Mutating a minibinder against an ArsR/SmtB family regulator

The target is a metalloregulator ArsR/SmtB family transcription factor from the Terrabacteria group.

Target sequence: MAVEESAPDLLTVFKALADESRLKIIGLLATRERSVDELATSLKLKPPTVSHHLATLKENGLVTMRTSGTTHVYRFRPEALRELNRRLAPEKLAIPDDEQGDDWERKVLADFSEEGRLKAIPVNERKRLAVIKWFARKFEPGRRYPELEVNAIVAEFVNDFASVRRYLVDYRFMERRNSVYWRTDTAE

Starting binder sequence: SMTIEEFIKQFSKVPRNFSPYVLRDLLLIITKYSIKLGKLDDKLEEVLTKPLLEVEEEIKKEEENN

This is the structural model for those sequences.
Amino acid sequence: MAVEESAPDLLTVFKALADESRLKIIGLLATRERSVDELATSLKLKPPTVSHHLATLKENGLVTMRTSGTTHVYRFRPEALRELNRRLAPEKLAIPDDEQGDDWERKVLADFSEEGRLKAIPVNERKRLAVIKWFARKFEPGRRYPELEVNAIVAEFVNDFASVRRYLVDYRFMERRNSVYWRTDTAE
Amino acid sequence: SMTIEEFIKQFSKVPRNFSPYVLRDLLLIITKYSIKLGKLDDKLEEVLTKPLLEVEEEIKKEEENN
């Protein structure tokens, strides 16, 4: 098959994932590559049934196949999930020089960011405060956010969203009650 | 939509044998898609929140051990 140049339709990918057998196949392939016969044995399914599931996953870019001798061996593509996560992201916000506070704070954000994402949470407390203050500005004053929405907004810009979420509360840029978050005045 | 609800139903039946990184990506995909469609409600939030926190703690422990 030629190299695909466009991502599969989002709804089609979700339908490919919304099946118990296909999720189990992905789980097994996430630990190591496997053949159709290995998957069939593990899942107690017939090989043709597994082959149909693998075809669906492959059409959606979730697995790839290679030949080892006469055996077809399948590998999970974890990058497909990352690509789908990227397509679902809100439009990325660049770190604009003119919206991010004073010159020092802006420099800290630039130093710790790559392509609009935070590479690491600073160990230095003053630098970390600047980064966490920037995250706080992603939230609208006067709006309440369920924890899951806070996670999703923060995860657009950093892998360790849970630490950032905790720092948002610890530094008092946000408050929470019963897993509902809201922004305080301190993030101005 | 029926697709999001169907995914959650099927996902809840699968044993937790995913790597924590794959599981995190799947949970984030469901969450983001639910938000994008305006279908994140209290019930869906309850189903998704605990697994996401658990998997993040697993990842944090693994990265601290390395």

All structures here are computed, not measured, and so is every verdict on whether a mutation helps, hurts or preserves binding.

1. With the starting binder as the template, what does S19N do in one of its loops? Result: The mutation is predicted to be highly beneficial. Ser19 has no lasting contact, whereas Asn19 lies against the target's Gly27 and hydrogen-bonds to its backbone. Glycine leaves the main chain exposed, and the longer amide probably reaches where serine cannot. Other contacts rearrange, with the binder's Thr3 and Glu6 gaining the target's Lys15 and Ala18. This mutant becomes the template.

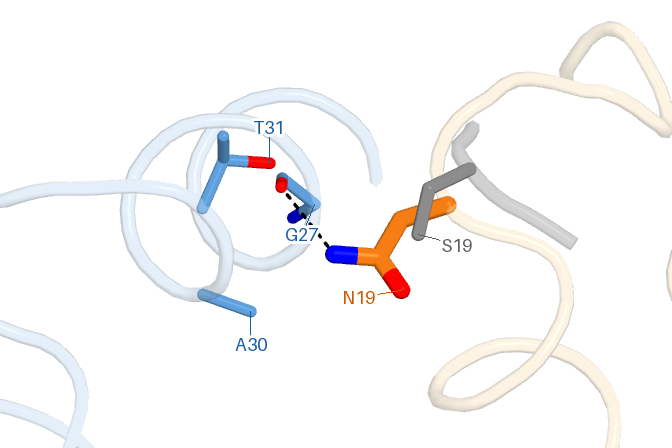
S19N near the target's Gly27, Ala30 and Thr31, with the old side chain gray, the new one orange and target residues blue. Dashes in these pictures mark polar contacts in a single prediction; some don't hold up in repeat predictions, and the text doesn't count them.

2. How does F7M/L40F/E45D compare with the new template? Result: It scores far below it in the prediction. In the template, Phe7 of helix 1 rests on the target's Leu17, Ala18 and Leu23, while Leu40 (loop) and Glu45 (helix 3) have no regular partners. The mutant cannot be placed reliably. Trading a rigid ring for flexible methionine is a plausible cause, but the three mutations cannot be separated.

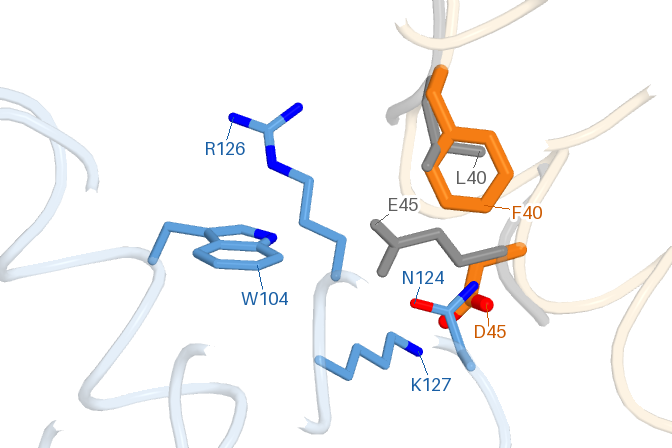
E45D and L40F on the template's pose, near the target's Trp104, Asn124, Arg126 and Lys127.

3. What follows from Q10H/F11W in helix 1, together with T49S in helix 3? Result: The modelled interaction gets much weaker. His10 keeps glutamine's contacts with the target's Ala18 and Asp19 and its hydrogen bond to the Glu20 backbone. Trp11 only grazes the target's Leu23, on which Phe11 sits, and Ser49 brushes Glu147 and Leu148 where Thr49 has no partner. The bulkier ring may fit poorly, though it is not tested alone.

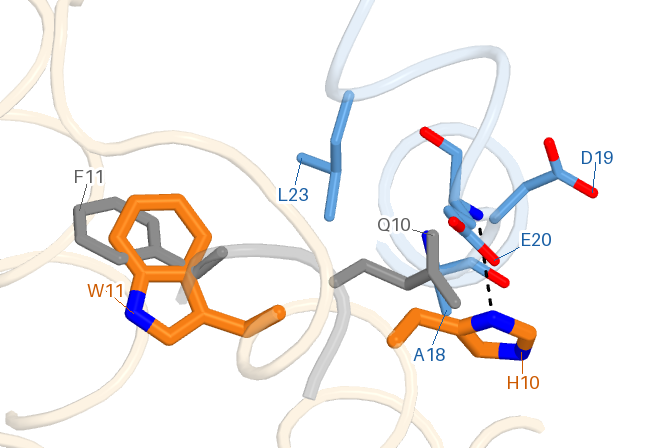
Q10H and F11W beside the target's Ala18, Asp19, Glu20 and Leu23.

4. What is the effect of F7M/F11N/E45R? Result: The combination is predicted to be very harmful, and no dependable pose emerges. Both phenylalanines that cover the target's Leu23 are replaced, one by a polar amide, which likely costs nonpolar packing. The charge reversal at binder position 45, previously without a steady contact, may also contribute.

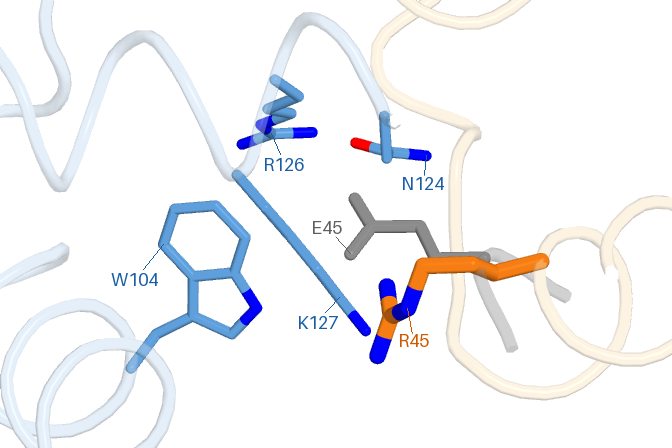
E45R on the template's pose, near the target's Trp104, Asn124, Arg126 and Lys127.

5. What happens with N19L in the binder's loop? Result: The modelled interaction weakens greatly, and the binder's placement becomes uncertain. Leucine is close to asparagine in size, but its side chain cannot hydrogen-bond to the backbone of the target's Gly27. Taken with the serine comparison, this suggests that the position needs both reach and polarity.

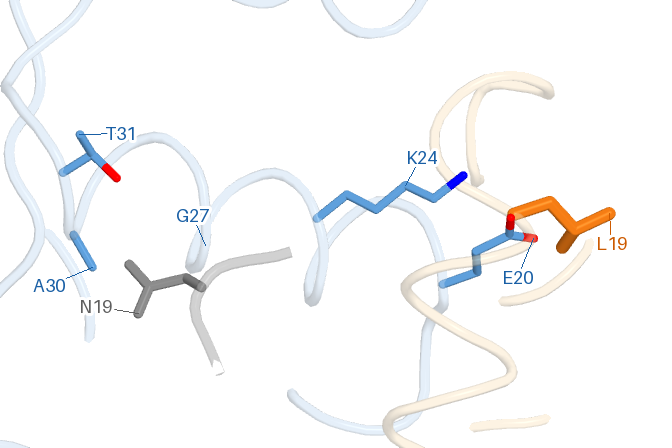
N19L on the template's pose, with the target's Glu20, Lys24, Gly27, Ala30 and Thr31.

6. How does V14L, in the same loop, fare? Result: It is predicted to be deleterious. Val14 touches the target's Glu20, Leu23 and Lys24, but Leu14 keeps only Leu23. The binder's Thr3, Glu6 and Phe18 each lose a partner too, although Phe18 gains the target's Leu23. Compact valine seems to nestle here better than the longer leucine.

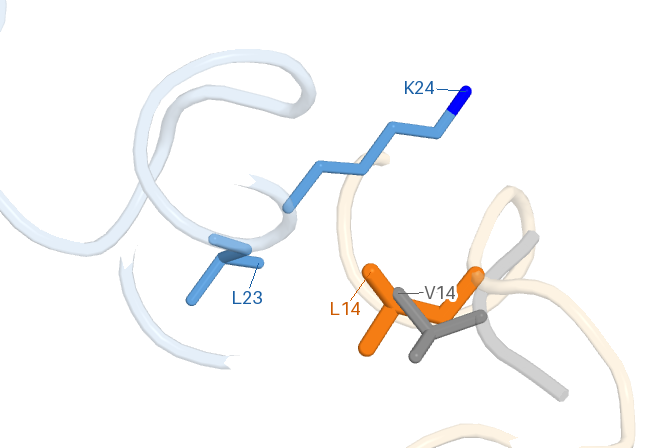
V14L next to the target's Leu23 and Lys24.

7. What does I29S/Y33E/L40T do to the template? Result: The mutant is predicted to score far below it and has no trustworthy pose. In helix 2 of the template, Ile29 meets the target's Phe14, Leu81, Leu84 and Asn85, and Tyr33 covers Phe14 and Leu88. A small hydroxyl and a charged carboxylate are probably poor substitutes on this greasy surface. Leu40 has no steady partner, but no single mutation can be blamed.

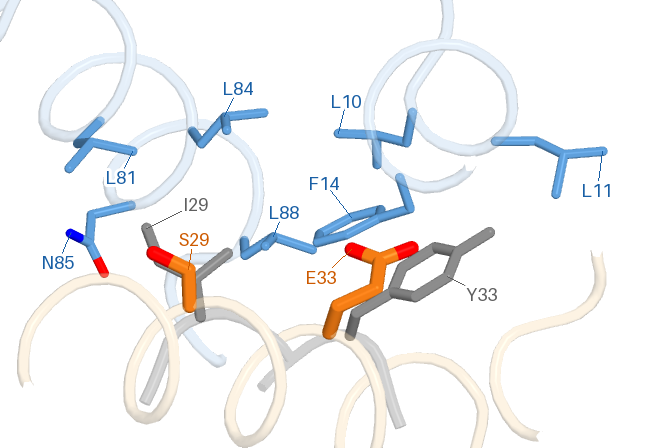
I29S and Y33E on the template's pose, facing the target's Leu10, Leu11, Phe14, Leu81, Leu84, Asn85 and Leu88.

8. F7Y adds one hydroxyl to helix 1; what is its effect? Result: The mutation is predicted to be strongly deleterious. Tyr7 retains the target's Leu17 and Ala18 but loses Leu23, and the binder's Thr3 lets go of the target's Leu11, Phe14 and Lys15. The hydroxyl may be hard to accommodate in this nonpolar site, disturbing the start of the helix.

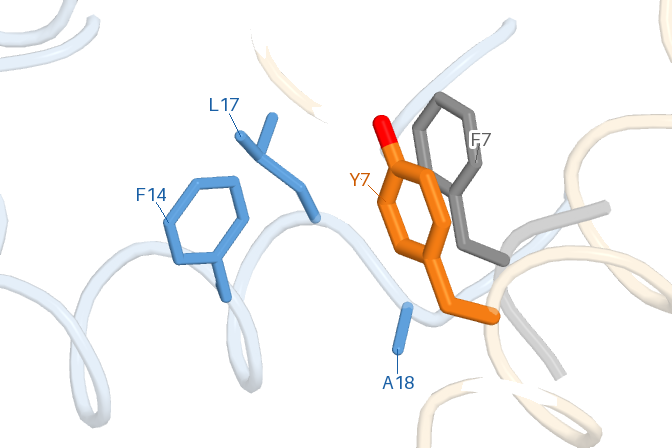
F7Y among the target's Phe14, Leu17 and Ala18.

9. And what of F7L at the same position? Result: The modelled interaction gets far weaker. Leu7 touches the target's Phe14 and Ala18, giving up Leu17 and Leu23. Gains elsewhere, including a salt bridge from the binder's Lys60 to the target's Asp160, do not compensate. Since tyrosine also loses Leu23, the site appears to favor phenylalanine's particular shape, beyond simply a nonpolar or aromatic side chain.

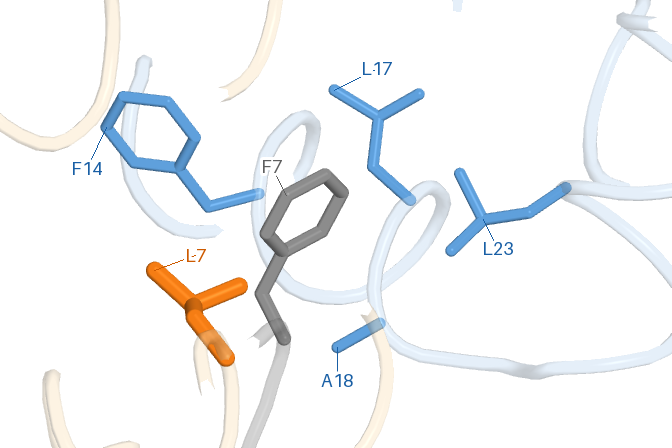
F7L with the target's Phe14, Leu17, Ala18 and Leu23.

10. How does Q10N/Y33H/E45Y, with a mutation in each helix, perform? Result: It is predicted to be very harmful, and the complex cannot be modelled with confidence. Asn10 may be too short for the bond Gln10 makes to the target's Glu20 backbone, and His33 offers less nonpolar surface than Tyr33 for the target's Phe14 and Leu88. Both explanations are tentative, especially as the previously unengaged position 45 also changes.

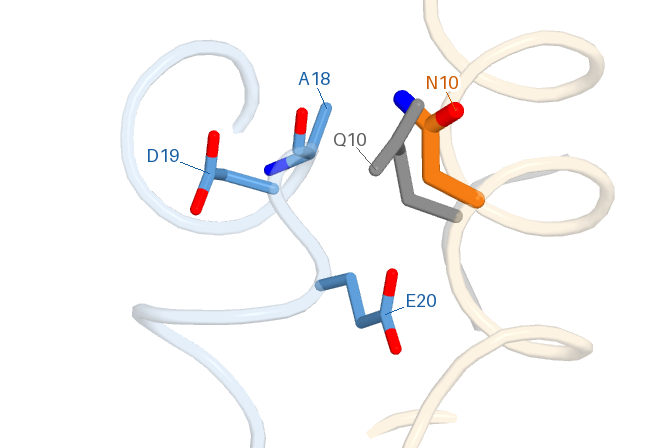
Q10N on the template's pose, beside the target's Ala18, Asp19 and Glu20.

11. What comes of F18L/L28I/I35A, spanning the first loop and helix 2? Result: The set is predicted to be helpful. Leu18 keeps phenylalanine's contacts with the target's Lys24 and Leu28 and exchanges Leu43 for Gly27. Binder positions 28 and 35 have no steady contact before or after. The pose shifts, bringing the binder's Gln10, Val22 and Thr31 against the target's Glu20, Ala30 and Val123, respectively. The smaller leucine may let the loop settle closer, but the credit belongs to the trio. This mutant becomes the template.

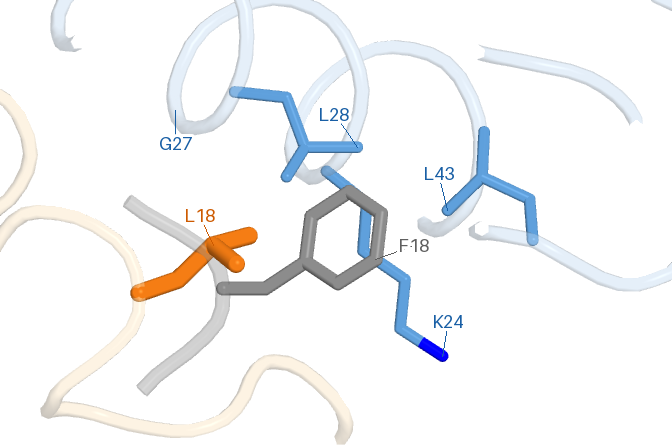
F18L near the target's Lys24, Gly27, Leu28 and Leu43.

12. What does S12M in helix 1 do to this template? Result: The mutant scores far below it in the prediction. Neither serine nor methionine has a persistent contact here, so local contacts do not explain the drop. Elsewhere, a few contacts form, while the binder's Thr3 and Glu6 lose the target's Phe14, Lys15 and Ala18.

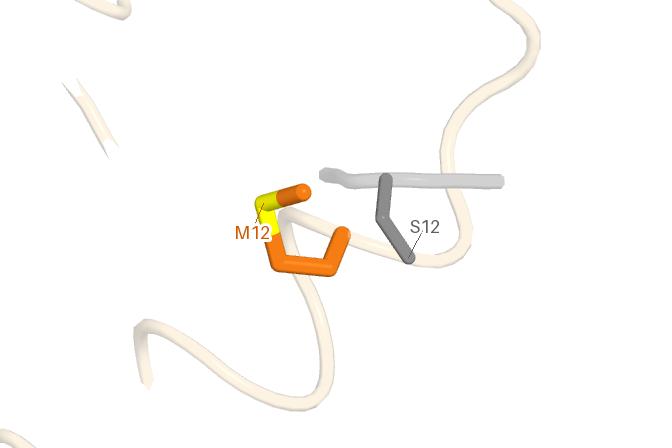
S12M, with no target residue close enough to be drawn.

13. How does K36Q in helix 2 compare? Result: The modelled interaction gets much weaker. Lys36 lies against the target's Leu10 and Leu88, whereas Gln36 reaches only Leu88. The binder's Glu45 also loses the target's Val123. Lysine's long hydrocarbon stem may be what bridges the two leucines.

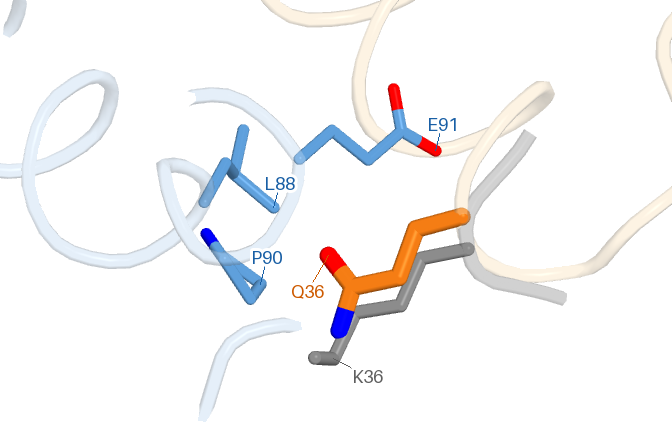
K36Q near the target's Leu88, Pro90 and Glu91.

14. What is the outcome of Q10M/D25S/K36M? Result: The mutations together are predicted to be strongly deleterious. Met10 stays on the target's Ala18 and Asp19 but loses Glu20 and the backbone hydrogen bond. In helix 2, Ser25 keeps aspartate's contact with the target's Leu81, while Met36, like glutamine, misses Leu10. Either loss could matter, as could the accompanying shift in pose.

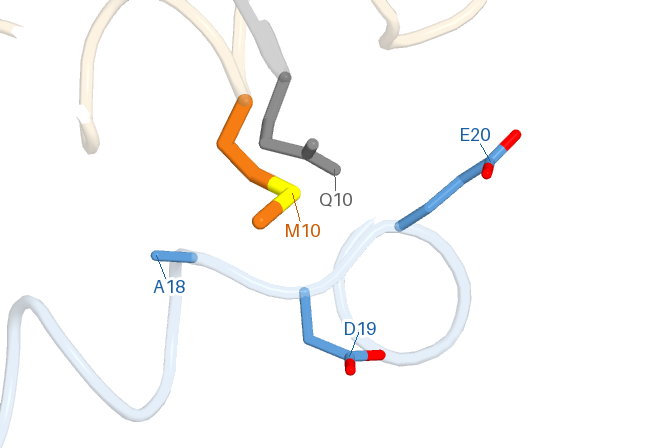
Q10M beside the target's Ala18, Asp19 and Glu20.

15. E56D shortens an acidic side chain in helix 3; what follows? Result: The modelled interaction weakens sharply. Asp56 gains the target's Asn159 and Phe161 but, like Glu56, stays near the negative Asp160. The binder repositions: its Arg24 bonds to the target's Asn159 but approaches the positive Arg117, while its Thr3, Glu6 and Leu18 lose contacts. The new packing may come at the expense of the main interface.

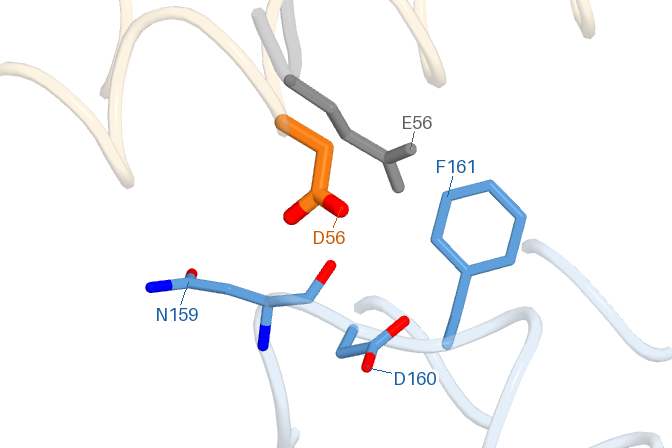
E56D with the target's Asn159, Asp160 and Phe161.

16. How does K32M in helix 2 fare? Result: It is predicted to be highly harmful. Lys32 hydrogen-bonds to the target's Asn85 and leans on Leu88. Met32 keeps Leu88 and adds Ala152 and Ile153, but loses the bond. The pose moves, and the binder's Leu18 leaves the target's Lys24 and Leu28. Lysine's polar tip may help hold the helix in register.

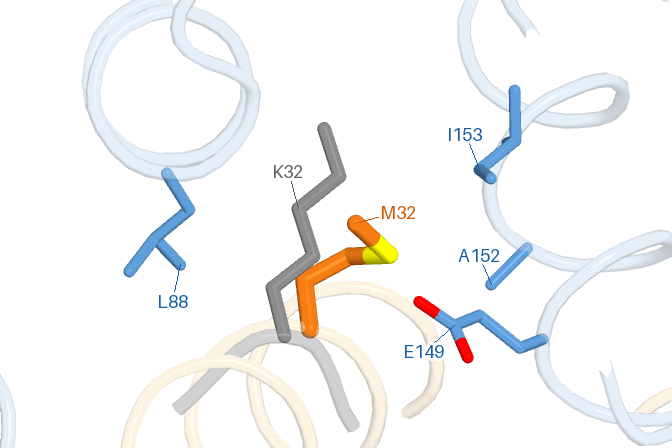
K32M among the target's Leu88, Glu149, Ala152 and Ile153.

17. What does L18F/L48V/L53E do? Result: This mutant is predicted to score far below the template. In a shifted pose, the restored Phe18 touches the target's Leu23 and Gly27, losing leucine's Lys24 and Leu28, and the binder's Asn19 leaves Gly27. In helix 3, the shorter Val48 no longer reaches the target's Val123, and position 53 remains out of contact. This fits a preference for leucine at 18 without isolating it.

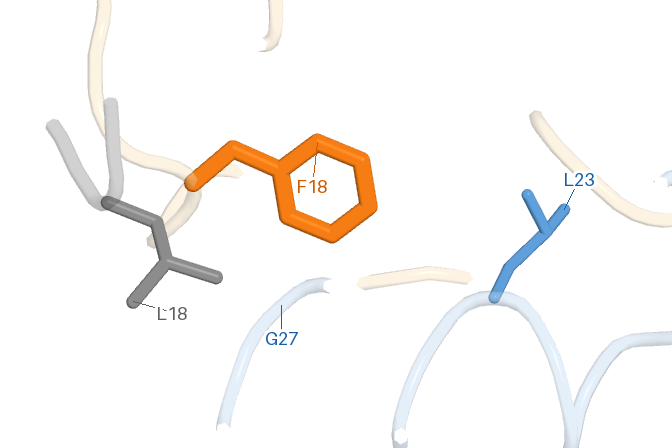
L18F next to the target's Leu23 and Gly27.

The best design carries S19N/F18L/L28I/I35A. It is predicted to score far above the starting binder, with a confidently modelled interface.

Final binder sequence: SMTIEEFIKQFSKVPRNLNPYVLRDLLIIITKYSAKLGKLDDKLEEVLTKPLLEVEEEIKKEEENN

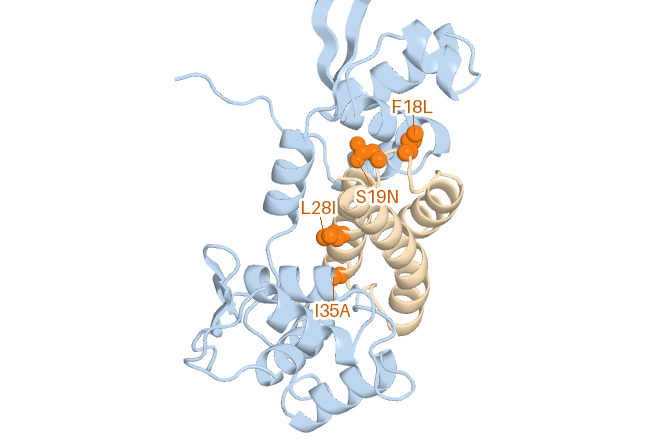
The final complex, with the target pale blue, the binder pale orange and side chains that differ from the start as orange spheres.

What does this target want from a binder? The predictions favor close nonpolar packing, supported by a few hydrogen bonds. In helix 1, they favor Phe7 on the target's Leu17, Ala18 and Leu23, Phe11 also on Leu23, and a polar residue such as Gln10 that reaches the Glu20 backbone. In the loop, they favor compact Val14, probably Leu18, and especially Asn19, which in the final model lies on the target's Gly27 and hydrogen-bonds to Thr31. In helix 2, Ile29 and Tyr33 cover the nonpolar patch around the target's Phe14, Lys32 bonds to Asn85, and Lys36 spans Leu10 and Leu88. The evidence for binder positions 10, 11, 18, 29 and 33 comes only from combined mutations.

The predictions argue against tyrosine or leucine at binder position 7, leucine at 14 or 19, and replacing Lys32 with methionine or Lys36 with glutamine. Peripheral positions also call for care, since S12M and E56D both greatly weaken the modelled interaction.